# A Protein Phosphatase and Its Minibinder: An Interface Worked Residue by Residue

The target is a protein phosphatase from Neoptera; the sequence shown may be one domain of it.

Target sequence: ISLVCFHFFRPECADTSQFQVEDGDVILLATDGVFDNVPDSLLLAELVRAQGSKDPMQLQLVANTIALMARTLAFDETYMSPFAIQARANGISTQGGKPDDITVLLAIVAL

Starting binder sequence: MKKKLYVVLTNIDKKGGKIKVKEIKEIFKKIDPDLEVEVYTPYGPLEDDEIINDGKSLKEKIAKIIILR

Folding the sequences together gives this model.
Amino acid sequence: ISLVCFHFFRPECADTSQFQVEDGDVILLATDGVFDNVPDSLLLAELVRAQGSKDPMQLQLVANTIALMARTLAFDETYMSPFAIQARANGISTQGGKPDDITVLLAIVAL
Amino acid sequence: MKKKLYVVLTNIDKKGGKIKVKEIKEIFKKIDPDLEVEVYTPYGPLEDDEIINDGKSLKEKIAKIIILR
């Protein structure tokens, strides 16, 4: 499993962050409402469900599942979210999910 | 030979808004300019000017991109 992280929407990264995608690649783009609440392991498990699919309805189901999972975890006040874990590593004592805007774009590359 | 991309969107925020299909296509073209992008609903592909949801620009909202191969 290969993960690639791009921040090409930042001004300091404006120019040249291109990545040639291949047939069968699954691409997830999302807001912090997802990444602050859903651990990478759960995200990858959902993305694997989209692998090999050329059915927009299956892709929509996976995208909806990720978004609903993020929302559910965001409002769990005792959940040790990725956000809370990182905050604690920086000396801020907190717990729970982090409510935030949730947008999920899910794509699969095909012929 | 151009690579075709099937894209779906889910947005769970309370703010009404407008995200144009054209904006979505522009984001994916920055990843790989050779992509031929179609944004799909259960009713078929959407036109560039059609609006899906949300009042904020996707460029300002997208935090990270993950590619699974």

Every structure and binding effect described here was computed, not measured, and however plausible, remains a prediction.

## Thr10 and the loop at Ile62

The first variant combined Thr10→Val with Ile62→Pro. Binder Thr10, in the first strand, hydrogen-bonded to target Gln60 and Asn64 and packed against Ala63, Asn64 and Ala67. Binder Ile62, in the loop before the last strand, rested on target Leu29 and Ala30. Relative to the starting design, the pair was predicted to leave complex formation with the target about unaffected, so the starting design remained the working design. Val10 lost both side-chain hydrogen bonds but kept its packing and its backbone pairing with target Val104; Pro62 made only slight contact with Phe9, Leu29 and Ala30. The retained hydrophobic packing may have offset the lost polar contacts.

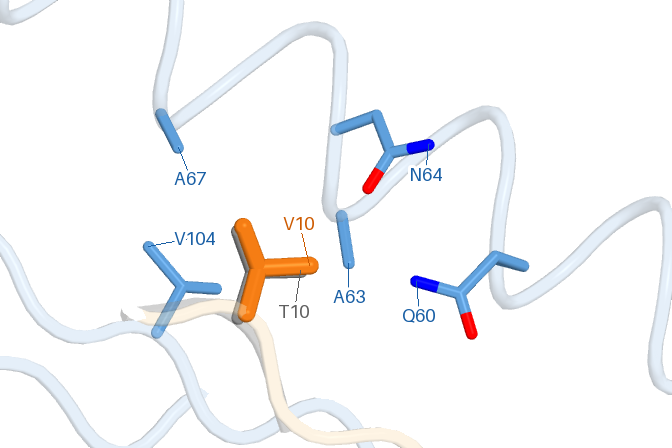
Thr10→Val, with the old side chain in gray, the new one in orange and target residues Gln60, Ala63, Asn64, Ala67 and Val104 in blue. These views use one predicted model apiece and draw its polar contacts as dashes; the discussion ignores those that don't recur across predictions.

## The paired strands

The next variant carried Tyr6→Lys and Ile65→Ala. Tyr6, in the binder's first strand, paired through its backbone with target Ile108 and packed on Ala110. Ile65, in the last strand, packed on target Phe8 and Leu29. Once both substitutions were introduced, the binder became, by prediction, a tighter one, and this variant became the working design. Lys6 kept the backbone pairing but gave up the packing on Ala110. Ala65 packed on Phe6, Phe8 and Leu29 and gained backbone pairing with Phe6. A smaller side chain may let the strand sit closer here, though the two effects were not separated.

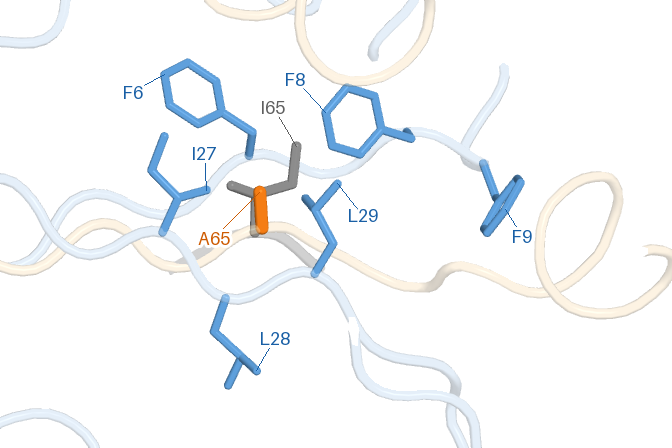
Ile65→Ala beside target residues Phe6, Phe8, Phe9, Ile27, Leu28 and Leu29.

Leu5→Ala and Ile12→Leu were then made together. Leu5, in the first strand, packed on target Ile27, Ala107, Ile108 and Val109. Ile12, in the loop after that strand, packed on Ala67, Leu68, Arg71 and Ile102 and paired with Ile102 through its backbone. Following these substitutions, the complex was predicted to be more stable, and they were carried forward. Ala5 only skimmed Ala107, Ile108 and Val109, while Leu12 kept most of its predecessor's contacts. Elsewhere, binder Ile31 now packed on target Leu29 and Leu35 on Val109. Lost packing at position 5 does not explain the gain, and its source remains open.

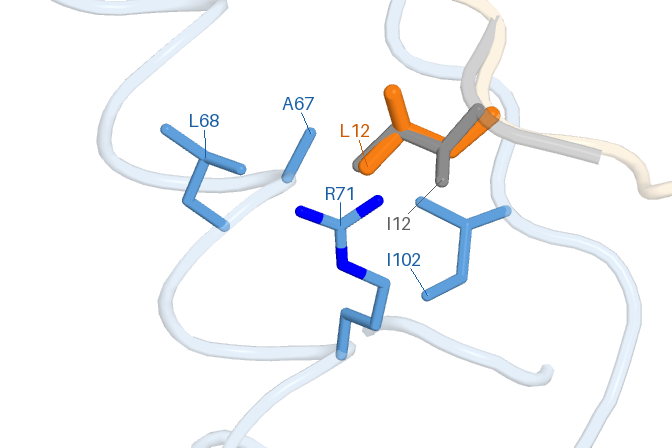
Ile12→Leu beside target residues Ala67, Leu68, Arg71 and Ile102.

## Helix, loops and the surface they cover

Another variant joined Lys30→Thr, in the binder's helix, to Ala63→Leu, at the start of the last strand. Lys30 formed a salt bridge with target Asp15. Ala63 paired through its backbone with target Ala30 and packed on Thr31, Asp32 and Phe35. Introducing the two gave a large predicted decline in binding, and the working design stood. The model offered no reliable placement for the variant, so its new contacts cannot be read. Uncharged Thr30 cannot replace the salt bridge, and the bulk of Leu63 may also have counted against the pair.

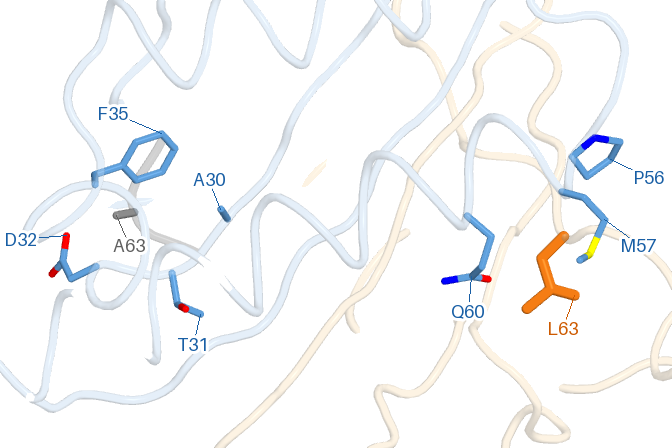
Ala63→Leu, with the variant laid onto the earlier design's pose, beside target residues Ala30, Thr31, Asp32, Phe35, Pro56, Met57 and Gln60.

Lys3→Ala and Leu35→Glu both altered loops near target Val21. The side chain of Lys3 hydrogen-bonded to the backbone of Val21 and packed on Val21 and Leu111; Leu35 packed on Val21 and Val109. Relative to the working design, the pair was predicted to disfavor complex formation strongly, and it was set aside. No dependable arrangement emerged from the model. A plausible reason is that Ala3 cannot make the side-chain hydrogen bond, while Glu35 puts a charge against hydrophobic valines.

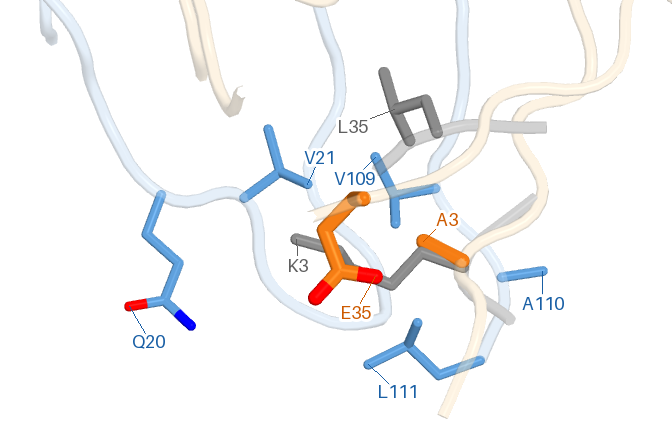
Lys3→Ala and Leu35→Glu beside target residues Gln20, Val21, Val109, Ala110 and Leu111.

Val8→Thr was tried with Ile24→Leu. In the first strand, Val8 packed on target Pro56, Leu59, Gln60 and Leu106 and shared backbone pairing with Leu106. Ile24, in the helix, packed on Leu105. With both introduced, the binder became a far weaker one by prediction, and the working design was retained. Again the variant's contacts could not be assigned with confidence. Thr8 is more polar than valine and probably suits this largely hydrophobic patch less well; Leu24 remains hydrophobic, so polarity gives no reason to blame it.

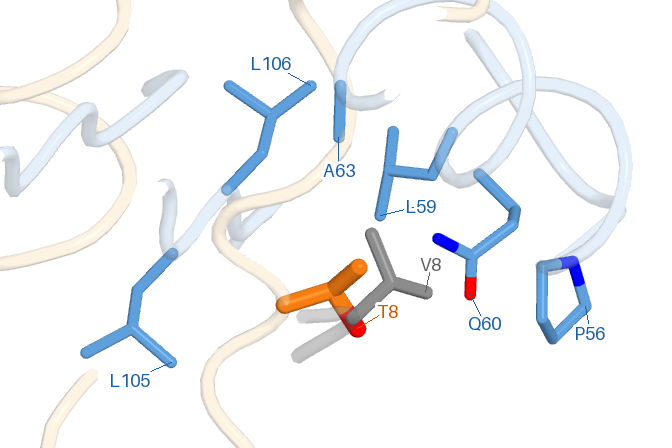
Val8→Thr, with the variant laid onto the earlier design's pose, beside target residues Pro56, Leu59, Gln60, Ala63, Leu105 and Leu106.

## The last strand and its partners

The following variant paired Ile31→Met, in the helix, with Arg69→Phe, at the binder's C-terminus. Ile31 packed on target Leu29 and paired through its backbone with Phe19. Arg69 formed salt bridges with target Glu22 and Asp25, hydrogen-bonded through its side chain to the backbone of Gln20, packed on Phe19 and paired with Ser2. Following the substitutions, the complex was predicted to be much less stable, and the working design did not change. Met31 kept only the pairing with Phe19, and Phe69 held no lasting contact as the binder shifted. The loss of a positive charge facing two acidic residues is a likely contributor.

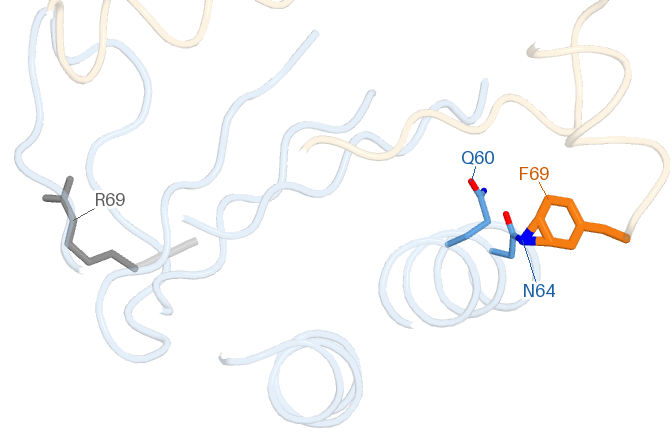
Arg69→Phe, with the old binder laid onto the new pose, beside target residues Gln60 and Asn64.

Thr10→Ile was next combined with Ile66→Val. Thr10 still hydrogen-bonded to target Gln60 and Asn64, while Ile66, in the last strand, packed on Leu3, Leu28 and Phe35 and paired with Leu28. Introducing the pair produced a large predicted decline in binding, so neither substitution was kept. The binder adopted a different pose: Ile10 met Phe9, Ile27 and Leu29, and Val66 met Leu105 and Ala107. Val66 is smaller than isoleucine and may fill the original site less well, but the contribution of Ile10 cannot be separated.

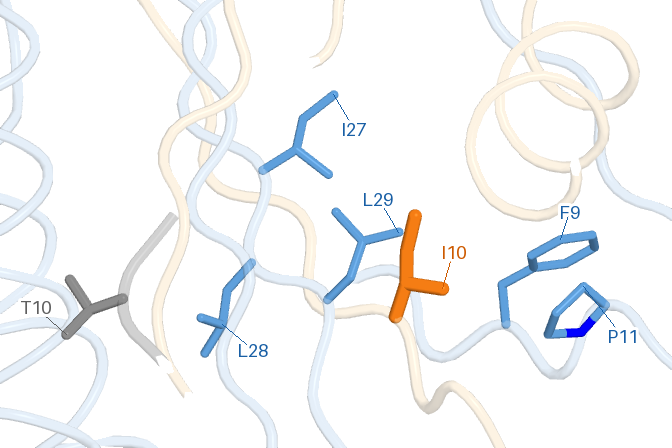
Thr10→Ile, with the old binder laid onto the new pose, beside target residues Phe9, Pro11, Ile27, Leu28 and Leu29.

Lys64→Ile and Ala65→Tyr changed neighbors in the last strand. Lys64 packed on target Cys5, His7 and Phe35; Ala65 packed on Phe6 and Leu29 and paired with Phe6. Relative to the working design, this variant was predicted to disfavor complex formation strongly, and it was not adopted. In a different pose, Ile64 packed on Leu105 and Tyr65 on Pro56 and Leu59. Tyr65 is much larger than alanine and may not fit the original site.

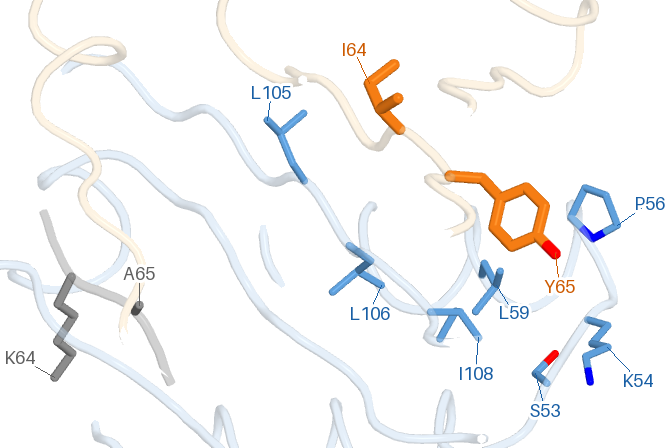
Lys64→Ile and Ala65→Tyr, with the old binder laid onto the new pose, beside target residues Ser53, Lys54, Pro56, Leu59, Leu105, Leu106 and Ile108.

Attention returned to the first strand with Ala5→Leu and Leu9→Gly. Ala5 lightly touched target Ala107, Ile108 and Val109; Leu9 packed on Leu105 and hydrogen-bonded through its backbone to Gln60. Once these were introduced, the binder became much weaker by prediction, and the working design was unchanged. Leu5 packed more fully on its three neighbors, while Gly9 kept the hydrogen bond but lost Leu105. Having no side chain to cover that leucine is a plausible weakness of Gly9.

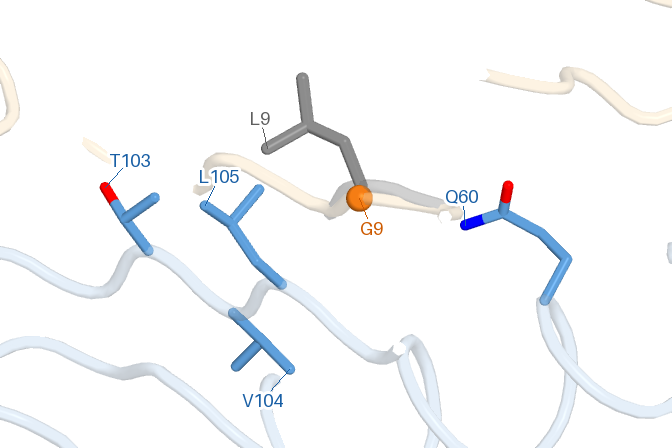
Leu9→Gly beside target residues Gln60, Thr103, Val104 and Leu105.

Positions 64 and 65 were then changed to Lys64→Trp and Ala65→His. The residues replaced were those that packed on target Cys5, His7 and Phe35, and on Phe6 and Leu29. Following the substitutions, the complex was predicted to be far less stable, and the working design was kept. No trustworthy pose was available to show new contacts. Both replacements are bulkier, so crowding is a reasonable inference, though not one the model displays.

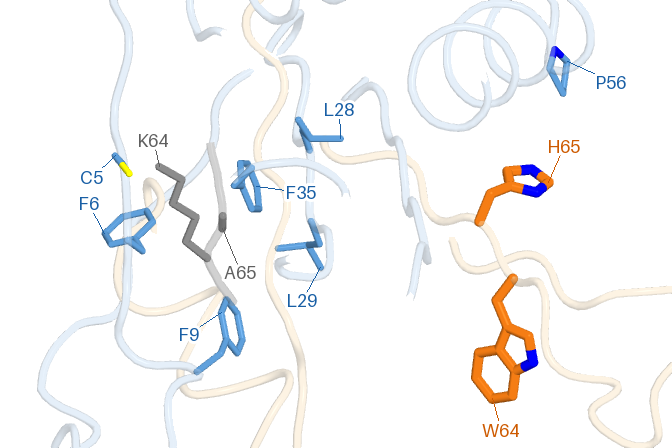
Lys64→Trp and Ala65→His, with the variant laid onto the earlier design's pose, beside target residues Cys5, Phe6, Phe9, Leu28, Leu29, Phe35 and Pro56.

## Hydrophobic pockets and strand register

Thr10→Val was tested again, now with Leu68→Lys. Thr10 held Gln60 and Asn64 as before; Leu68, in the last strand, packed on target Ile1, Leu44, Leu47, Val48 and Gln51 and paired with Val26. Introducing the two brought a large predicted decline in binding, and the working design remained in place. The pose shifted, leaving Val10 on Leu29 and Lys68 with only light contact to Ala110 and Leu111. A charged lysine is poorly suited to the hydrophobic pocket that Leu68 had filled, which probably contributed.

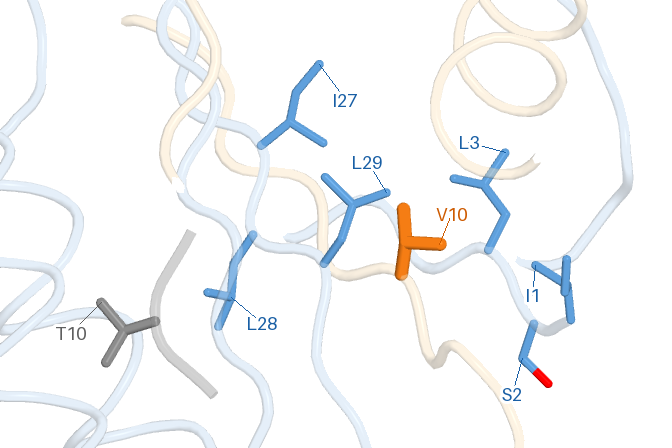
Thr10→Val, with the old binder laid onto the new pose, beside target residues Ile1, Ser2, Leu3, Ile27, Leu28 and Leu29.

The next variant held Lys4→Arg and Leu58→Asn. Lys4, in the first strand, paired through its backbone with target Ala110, and Leu58, in a loop, packed on Leu105. Relative to the working design, the pair was predicted to disfavor complex formation strongly, and it was dropped. In the shifted pose, Arg4 packed on Cys5, Asn58 had no stable partner, and Arg69 lost its pairing with Ser2. Arg4 preserves the positive charge, so charge loss is not the answer there; polar Asn58 may simply be a poor match for Leu105.

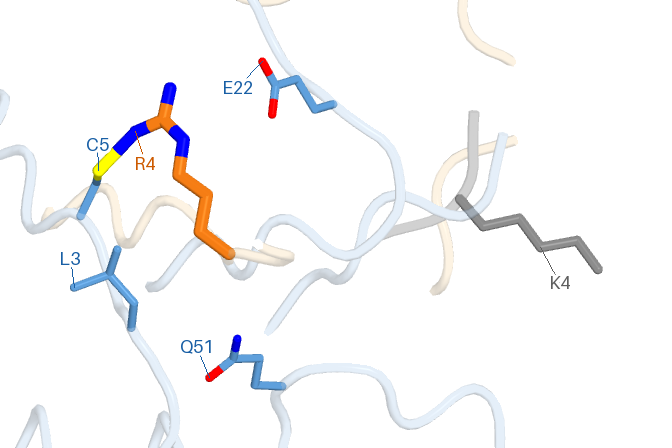
Lys4→Arg, with the old binder laid onto the new pose, beside target residues Leu3, Cys5, Glu22 and Gln51.

Thr10→Val also appeared with Ile66→Trp. Thr10 retained its hydrogen bonds to Gln60 and Asn64, and Ile66 its packing on Leu3, Leu28 and Phe35. With both substitutions in place, the binder became far weaker by prediction, and the working design was preserved. In another pose, Val10 packed on Leu29, and Trp66 on Leu29, Leu105 and Ala107. Trp66 is much larger than isoleucine and may be too bulky for the original site.

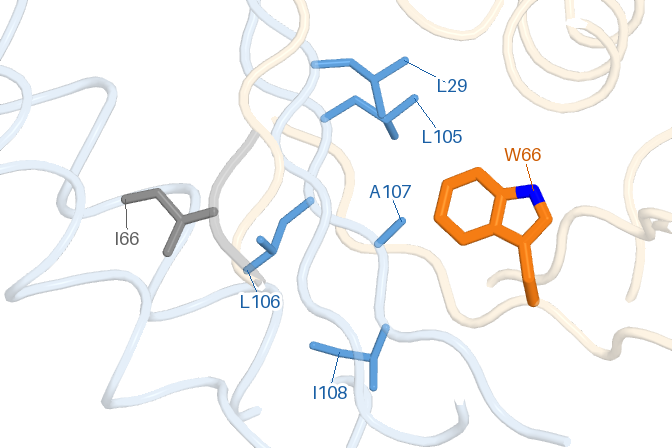
Ile66→Trp, with the old binder laid onto the new pose, beside target residues Leu29, Leu105, Leu106, Ala107 and Ile108.

## The outer loops and the end of the first strand

Pro42→Glu and Asp54→Ser altered two binder loops. Pro42 made marginal contact with target Met57 and Gln60, and Asp54 had no steady contact. Following these substitutions, the complex was predicted to be more stable, and the variant became the working design. Neither new residue held a steady target contact, although binder Ile31 now also packed on target Phe6. The contacts at the altered positions do not explain the gain.

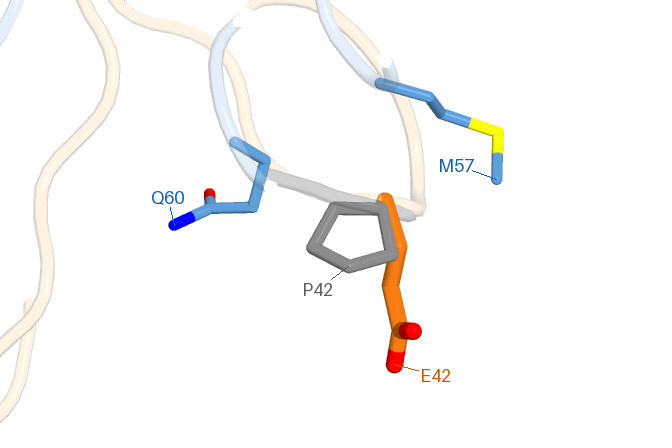
Pro42→Glu beside target residues Met57 and Gln60.

Leu12→Ile was paired with Lys15→Asn. Leu12 packed on target Ala67, Leu68, Arg71 and Ile102 and paired with Ile102; Lys15 had no steady contact. Introducing both produced about no predicted shift in binding, and the working design was left as it was. Ile12 reproduced all of those contacts, and Asn15 made none. Leucine and isoleucine are similar in size and hydrophobicity, which fits the result.

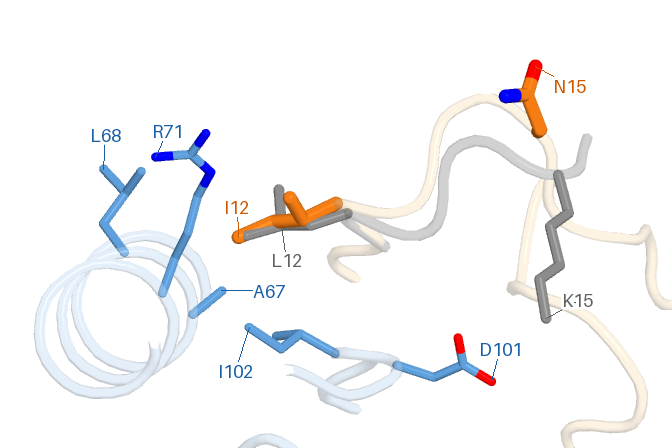
Leu12→Ile and Lys15→Asn beside target residues Ala67, Leu68, Arg71, Asp101 and Ile102.

## The final design and what the target wants

The best design overall carries Leu5→Ala, Tyr6→Lys, Ile12→Leu, Pro42→Glu, Asp54→Ser and Ile65→Ala. Its predicted binding is far better than that of the starting design.

Final binder sequence: MKKKAKVVLTNLDKKGGKIKVKEIKEIFKKIDPDLEVEVYTEYGPLEDDEIINSGKSLKEKIAKAIILR

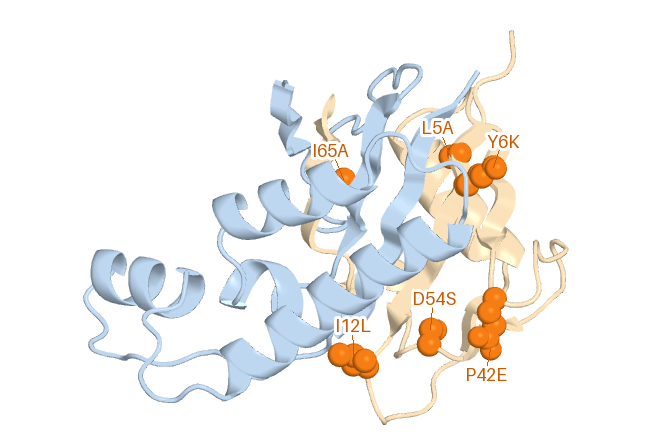
The whole final complex, with the target in pale blue, the binder in pale orange and the side chains that differ from the start as orange spheres.

The predictions favor a binder whose first and last strands both pair with target strands. Along the first strand, they favor hydrophobic side chains at positions 8 and 9, facing Leu59, Leu105 and Leu106, and either leucine or isoleucine at position 12. Position 10 can be threonine or valine in at least one setting, so its hydrogen bonds to Gln60 and Asn64 look helpful rather than essential.

In the last strand, small Ala65 is favored beside Phe6 and Leu29, with Ile66 against Leu3, Leu28 and Phe35, and Leu68 in the pocket of Leu44, Leu47 and Val48. Arg69 suits acidic Glu22 and Asp25. Near Val21, the predictions favor keeping Lys3 and hydrophobic Leu35 together.

What to avoid follows: large side chains at position 65, charge at position 68, and loss of the positive charge at position 69. Replacing Ile66 with either smaller valine or larger tryptophan also coincided with large predicted losses. Because these substitutions were made in pairs, each lesson is a well-grounded suspicion, not an isolated effect. The gains accompanying Ala5, Glu42 and Ser54 remain unexplained by their contacts.